# Side-chain changes in a minibinder against a TIR domain protein

Our target was a Toll/interleukin-1 receptor (TIR) domain-containing protein from Acidobacteriota, possibly just one domain of it. Its site was mostly helical, a nonpolar surface bordered by polar and charged side chains.

Target sequence: MVGKKKVTERYMSYRIFISSAQGDGDLARDLAKRLEKAGLEVLMPAESPGENVVAKINSNLRKADEVIVIFTNNSIDSKSLLFEMGAATSLEKQVTPIIQGVEPEKLPMLIKQMEYVRYSDLERYISKLKQRANVSSEAA

The starting binder, 66 residues long, met this site with its N-terminal loop and its first and third helices.

Starting sequence: QNFFSNKSRKEQKEILLQFFVEFVKEKGGGSEEIERKIEEVKKKSPNASPKEAFDIYMEFLEKLLQ

The predicted pose of the binder on its target:
């Protein structure tokens, strides 16, 4: 019988928080759709006017197993993204910067020294992410 | 795999503090009251672990941005 969707139950859900700047929302939503198609749970930043932005950041950072931080030319100097990246590291979370459209020499030294992912390599990254998520699920 | 994992606990905390201060100034401006409150936060965290420092910083941000 063909056509049955792969059953991806969240025995121990692997949660991904996508951190992105205002103005990069289309990239964040595209990434979220791709991750959800891969069976991964996605936590988004505050999107409604009534939401407490800081409380949402705090909750998402604590819930996440991995934090993706999206950097573009619009956001490469964003202080809030740098803080969220440092906070995720302080909480011992897996952190992955994803870079779109920024020339390598313009990347902050902090990011240059990380294993960042170019958006054009997203499918390879998602494959590795699913492997991490499967290991986490099996360990539970 | 990330920049922070090569840093000592002290260095990780110093980097987080630097990012926190820059973020607060970006959102709250450079008023004298904000700077005074940042100094209070620095005094609360000299012996904190990176995780404890994060808790202190998030509490401050929640109060600042309410």

All structures and binding outcomes here were predicted by computation, not measured. Each variant was made from, and compared with, the best design so far, which I'll call the parent sequence. Only improvements were carried forward.

## Leu61Arg

Let's begin in the binder's third helix, where Leu61 rested against the target's Val54 and Phe83. Seemingly, the Leu61Arg variant's predicted affinity was far lower than that of the parent sequence. The complex could not be modelled reliably, so I can only infer that a charge was unwelcome on this nonpolar patch.

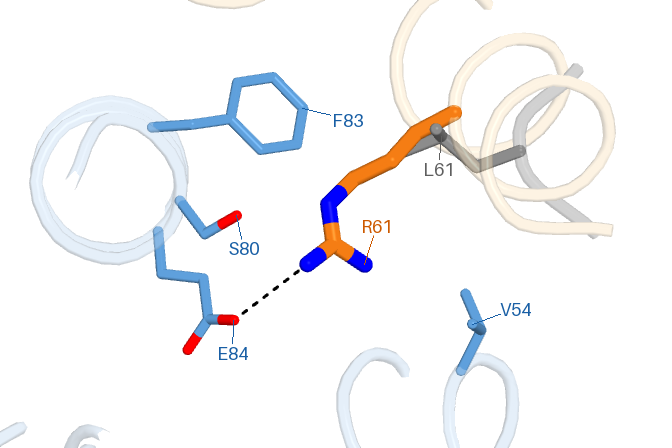
Leu61Arg, with the old side chain in gray, the new one in orange, and target Val54, Ser80, Phe83 and Glu84 in blue. These views use one predicted model apiece and draw its polar contacts as dashes; the description keeps to bonds found in a majority of the models.

## Phe3Ala

In the binder's loop, Phe3 lay on the target's Leu110, Gln113 and Met114. The thing to know about Phe3Ala is that it weakened the predicted interaction. Alanine reached only Gln113, its methyl group probably too short to cover the nonpolar side chains nearby.

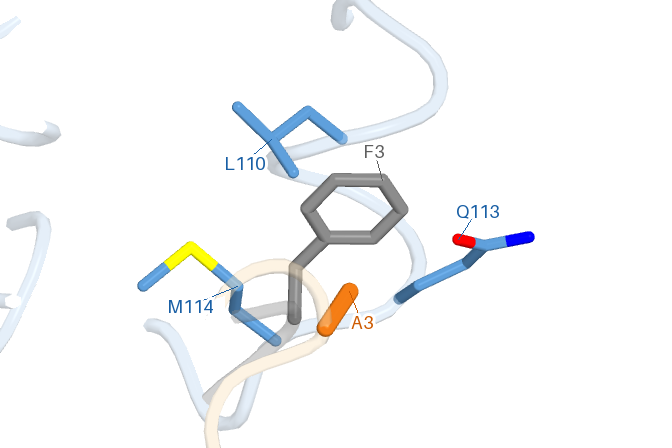
Phe3Ala beside target Leu110, Gln113 and Met114.

## Leu61Met

Methionine replaced the binder's Leu61, over the target's Val54 and Phe83. Honestly, this variant looked like a step backward in the prediction. Met61 kept Val54 but lost Phe83. Being nonpolar was apparently not enough, and leucine's branched shape may have mattered too.

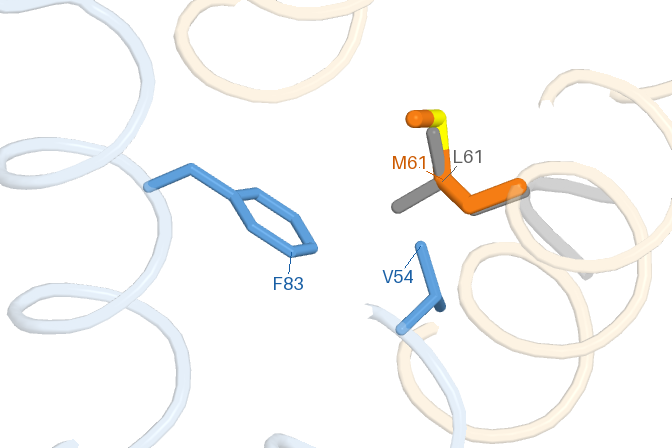
Leu61Met with target Val54 and Phe83.

## Asn2Met

Asn2, in the binder's loop, only grazed the target's Thr89 and Met114. As for Asn2Met, the binder ended up with worse predicted binding. Methionine settled against Met114, but the binder's Gln1 let go of target Gln94 and Glu115. Perhaps the new contact pulled the loop out of place.

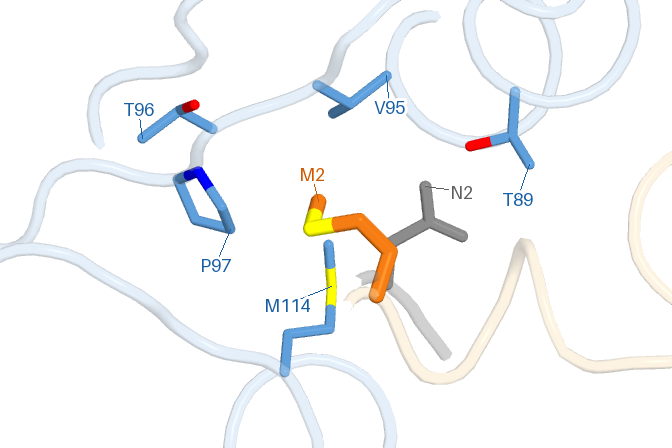
Asn2Met among target Thr89, Val95, Thr96, Pro97 and Met114.

## Phe19Trp

On the binder's first helix, Phe19 nestled among the target's Leu82, Phe83 and Leu110. With tryptophan there, the computed affinity seemed lower. Trp19 kept those partners and added target Gly86, yet binder Glu26 lost target Lys79 and binder Tyr57 lost target Phe83. The larger ring may have wedged the surfaces apart.

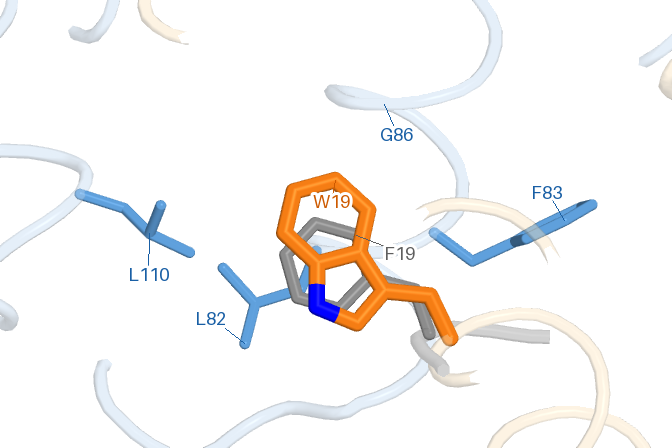
Phe19Trp with target Leu82, Phe83, Gly86 and Leu110.

## Phe3Arg

Here arginine replaced the binder's Phe3, the ring on target Leu110, Gln113 and Met114. What matters is that the change weakened the modelled interaction. Arg3 found no lasting partner, and neighbouring Gln1 came loose. Together with the alanine variant, this suggested a need for nonpolar bulk.

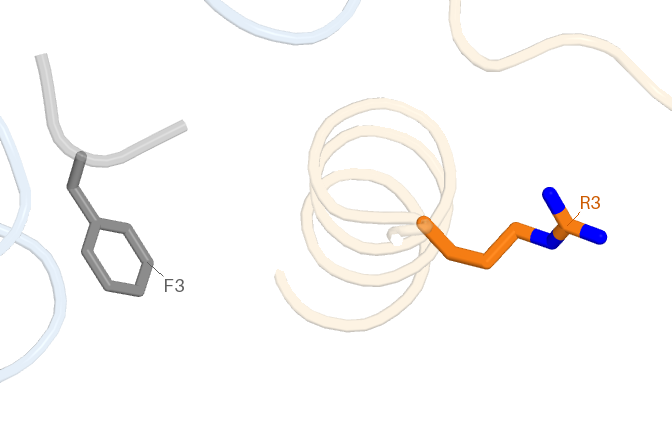
Phe3Arg, with the old binder laid onto the new pose.

## Phe20Trp

The binder's Phe20, in the first helix, touched the target's Phe83. Frankly, Phe20Trp looked like a setback for predicted binding. Tryptophan still met Phe83, but the binder's Tyr57 no longer did, which hinted at crowding around that target ring.

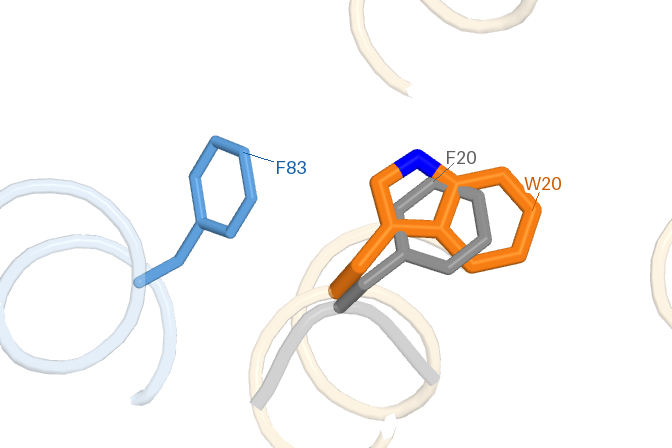
Phe20Trp beside target Phe83.

## Phe20Leu

Now consider leucine in place of that same binder ring on target Phe83. With Phe20Leu, the binder ended up binding worse in the model. Leucine also reached Phe83, while binder Gln1 lost its contacts. Since larger and smaller replacements both fell short, phenylalanine's size and flat face probably fitted best.

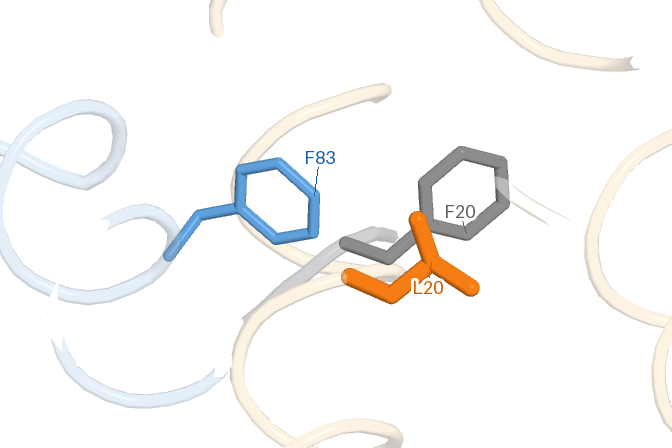
Phe20Leu beside target Phe83.

## Gln1Ser

At the binder's tip, Gln1 hydrogen-bonded to the target's Gln94 and leaned on Glu115. Seemingly, the Gln1Ser variant's predicted affinity was about the same. Ser1 held Gln94 through a backbone hydrogen bond, and binder Arg9 gained a salt bridge with target Glu92. These peripheral contacts may have counted for little, and glutamine stayed.

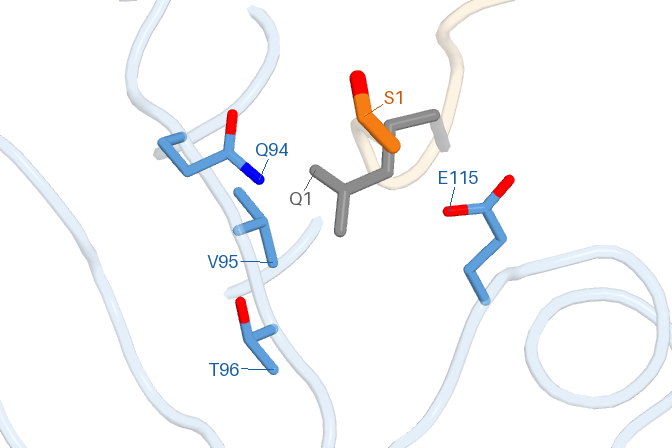
Gln1Ser with target Gln94, Val95, Thr96 and Glu115.

## Gly28Lys

Gly28, in the binder's first helix, had no regular partner on the target. The thing to know about Gly28Lys is that it strengthened the predicted interaction, so it entered the parent sequence. Lysine had no regular partner either, and binder Gln1 lost its hydrogen bond to target Gln94. The contacts did not explain the gain, though replacing flexible glycine may have steadied the helix.

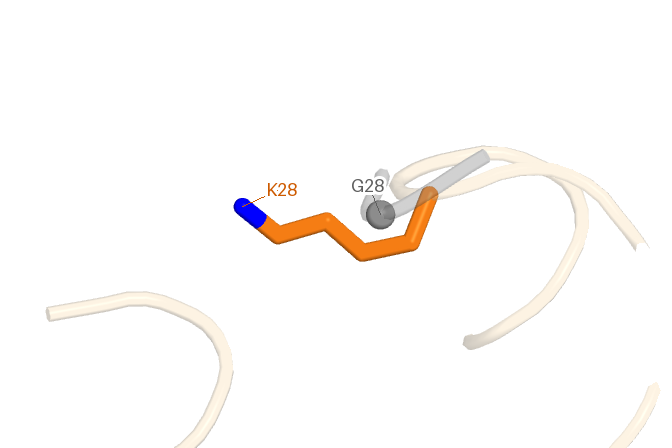
Gly28Lys, with no target residue near enough to draw.

## Phe19Tyr

The binder's Phe19 now touched the target's Leu82, Phe83, Gly86 and Leu110. Honestly, the tyrosine variant looked like a step backward in the model. Tyr19 kept all but Gly86. Its hydroxyl was probably awkward in this nonpolar spot and, like tryptophan, may have needed too much room.

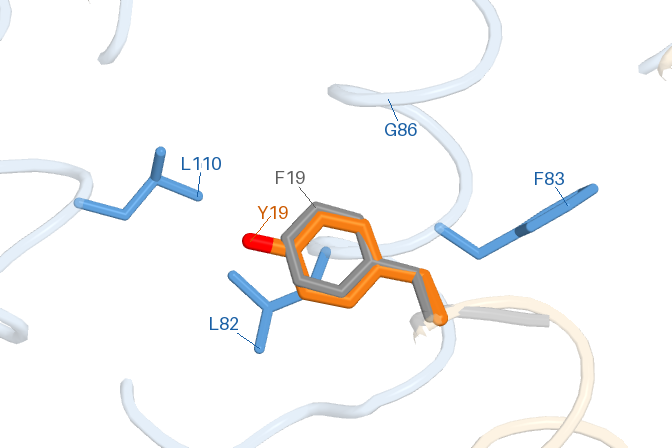
Phe19Tyr with target Leu82, Phe83, Gly86 and Leu110.

## Leu16Phe

One turn away, the binder's Leu16 covered the target's Phe83, Gly86 and Ala87. As for Leu16Phe, the binder ended up with better predicted binding, and the change was kept alongside Lys28. The ring held those contacts and extended to target Ser90. Glycine and alanine leave a shallow patch on a helix, which a broad ring plausibly filled better.

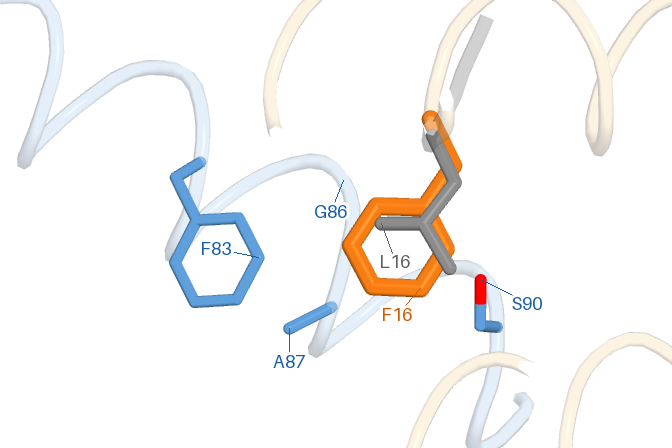
Leu16Phe with target Phe83, Gly86, Ala87 and Ser90.

## Gln1Val

In this parent sequence, the binder's Gln1 merely brushed target Glu115. With valine there, the computed affinity seemed essentially unchanged, and the change was not kept. Val1 made no persistent contact, so there was probably little to lose.

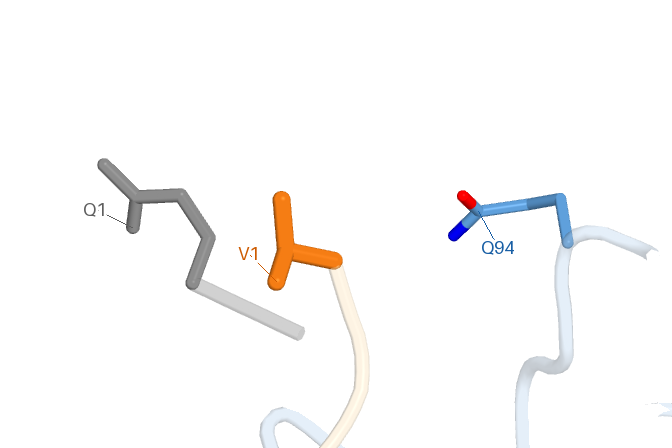
Gln1Val near target Gln94, with the old binder laid onto the new pose.

## Gln1His

Histidine then replaced the binder's Gln1, still just skimming target Glu115. The point about Gln1His is that it left the predicted interaction more or less alone. His1 only grazed target Lys93 and Gln94, as one might expect of a loose chain end. Glutamine again stayed.

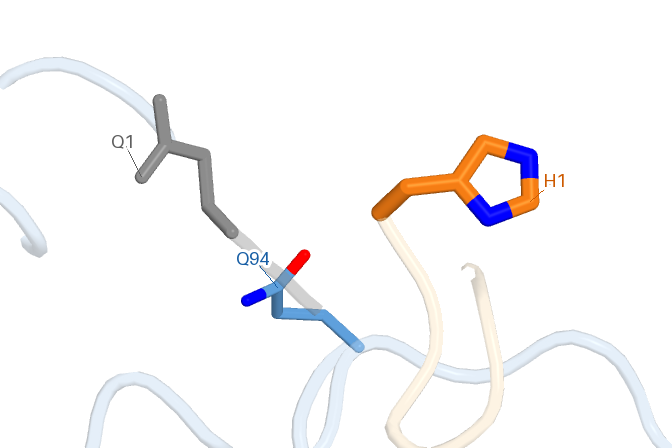
Gln1His near target Gln94, with the old binder superimposed on the new pose.

## Tyr57Val

On the binder's third helix, Tyr57 pressed against the target's Phe83. Honestly, the Tyr57Val variant looked like an improvement in predicted binding, and it became the parent sequence.

Valine still touched Phe83, and the differences appeared elsewhere. Binder Phe3 formed a hydrogen bond with target Gln113, backbone to backbone, binder Phe4 reached target Met85, and binder Arg9 hydrogen-bonded to the backbone of target Thr89. Some packing was lost, including binder Phe16 on target Ser90. The smaller side chain may have let the whole binder settle differently.

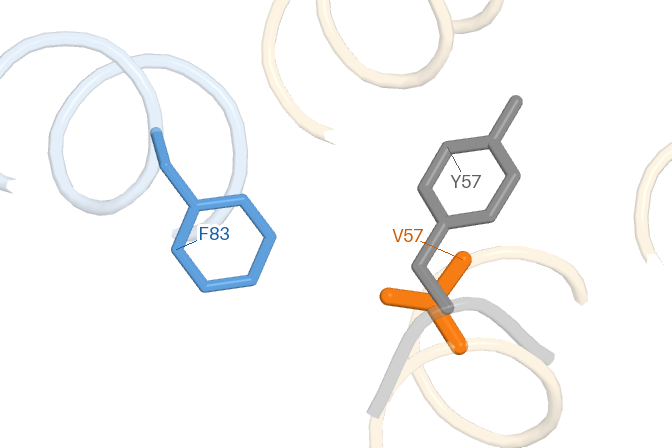
Tyr57Val beside target Phe83.

## Met58Ser

Next door, the binder's Met58 lay across the target's Asn58 and Phe83. With Met58Ser, modelled binding ended up worse. Serine hydrogen-bonded to target Asn58 but no longer reached Phe83. That bond, made in competition with water, probably could not repay the lost packing.

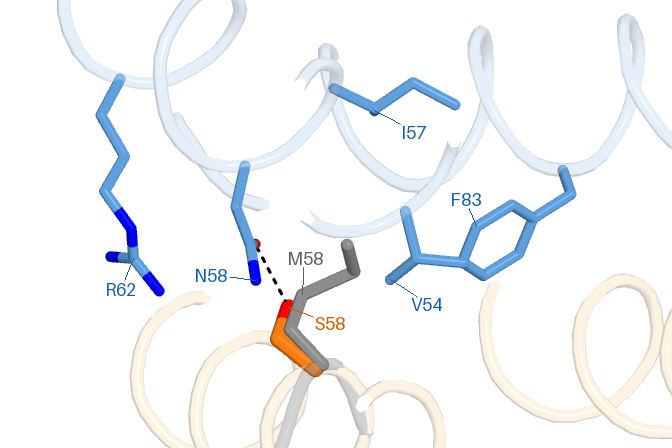
Met58Ser with target Val54, Ile57, Asn58, Arg62 and Phe83.

## Phe4Tyr

Back in the binder's loop, Phe4 sat among the target's Met85, Thr89, Leu110 and Met114. Seemingly, the Phe4Tyr variant's predicted affinity was lower. Tyr4 scarcely reached Met114, and binder Phe3 lost both its packing and its hydrogen bond with target Gln113. The cost of burying a hydroxyl may have dislodged the loop.

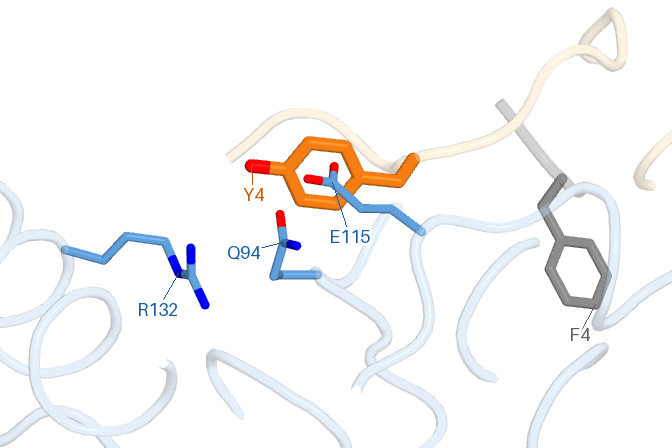
Phe4Tyr with target Gln94, Glu115 and Arg132, the old binder laid onto the new pose.

## Phe23Ser

Phe23, on the binder's first helix, covered the target's Ser80 and Phe83. The thing to know about Phe23Ser is that it weakened the computed interaction. Serine touched target Lys79 and Phe83, while binder Glu22 lost its salt bridge to Lys79. Both that loss and the reduced nonpolar cover may have contributed.

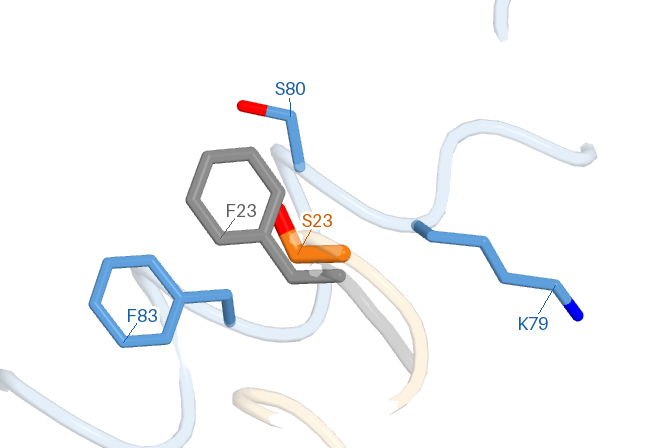
Phe23Ser with target Lys79, Ser80 and Phe83.

## Pro50Tyr

Early in the binder's third helix, Pro50 rested on the target's Ser90. Frankly, Pro50Tyr looked like a step backward in the prediction. Tyrosine touched target Thr89 and Ser90 and hydrogen-bonded to the backbone of Gly86. However, binder Gln12 lost target Thr89, and binder Phe54 traded target Asn58 for Ser90. The ring may have displaced its neighbours, or proline's rigidity may have been useful.

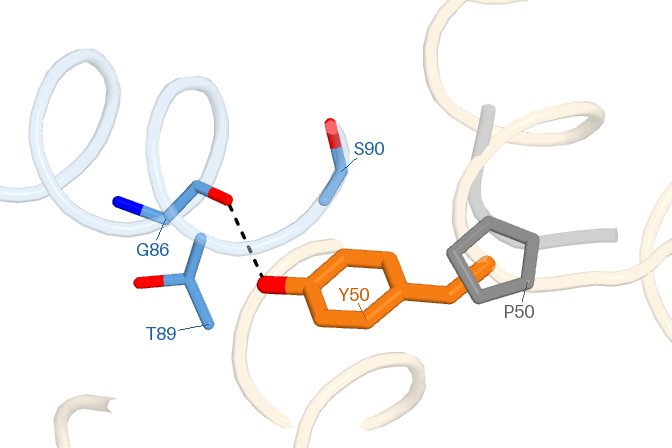
Pro50Tyr with target Gly86, Thr89 and Ser90.

## Leu16Phe, Gly28Lys and Tyr57Val together

The best design carried these three changes. It was predicted to bind far better than the starting binder, and its interface was modelled with confidence.

Final sequence: QNFFSNKSRKEQKEIFLQFFVEFVKEKKGGSEEIERKIEEVKKKSPNASPKEAFDIVMEFLEKLLQ

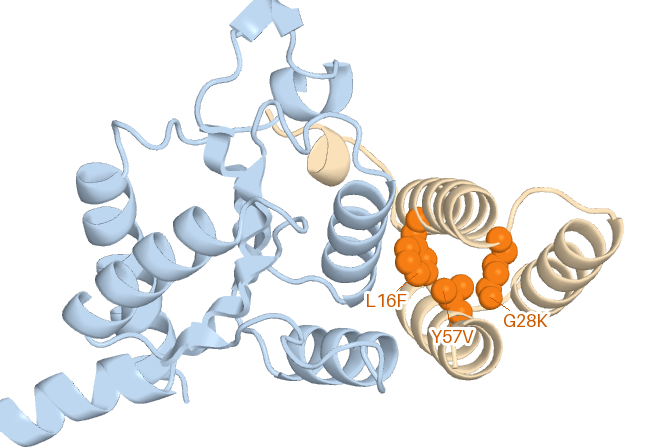
The final complex, with the target pale blue, the binder pale orange, and the side chains from Leu16Phe, Gly28Lys and Tyr57Val as orange spheres.

So what did this target want? The predictions favored a closely fitted nonpolar shell around its Phe83. The binder's first helix supplied phenylalanines at 16, 19, 20 and 23, and its third supplied compact Val57, flexible Met58 and branched Leu61. In the binder's loop, they favored plain phenyl rings at 3 and 4, over the patch around target Leu110.

Binder Phe54 also packed broadly, and salt bridges joined binder Glu22 to target Lys79 and binder Asp55 to target Arg62, though those positions were never varied. Binder position 1 tolerated every replacement tried, while position 28, off the interface, did better with lysine than with glycine.

The predictions disfavored arginine at binder positions 3 and 61, an added hydroxyl at 4 or 19, bulkier rings at 19, 20 or 50, methionine at 2 or 61, and smaller side chains at 3, 20, 23 or 58. They favored matching size to each position, since a new contact often brought no gain when others were lost.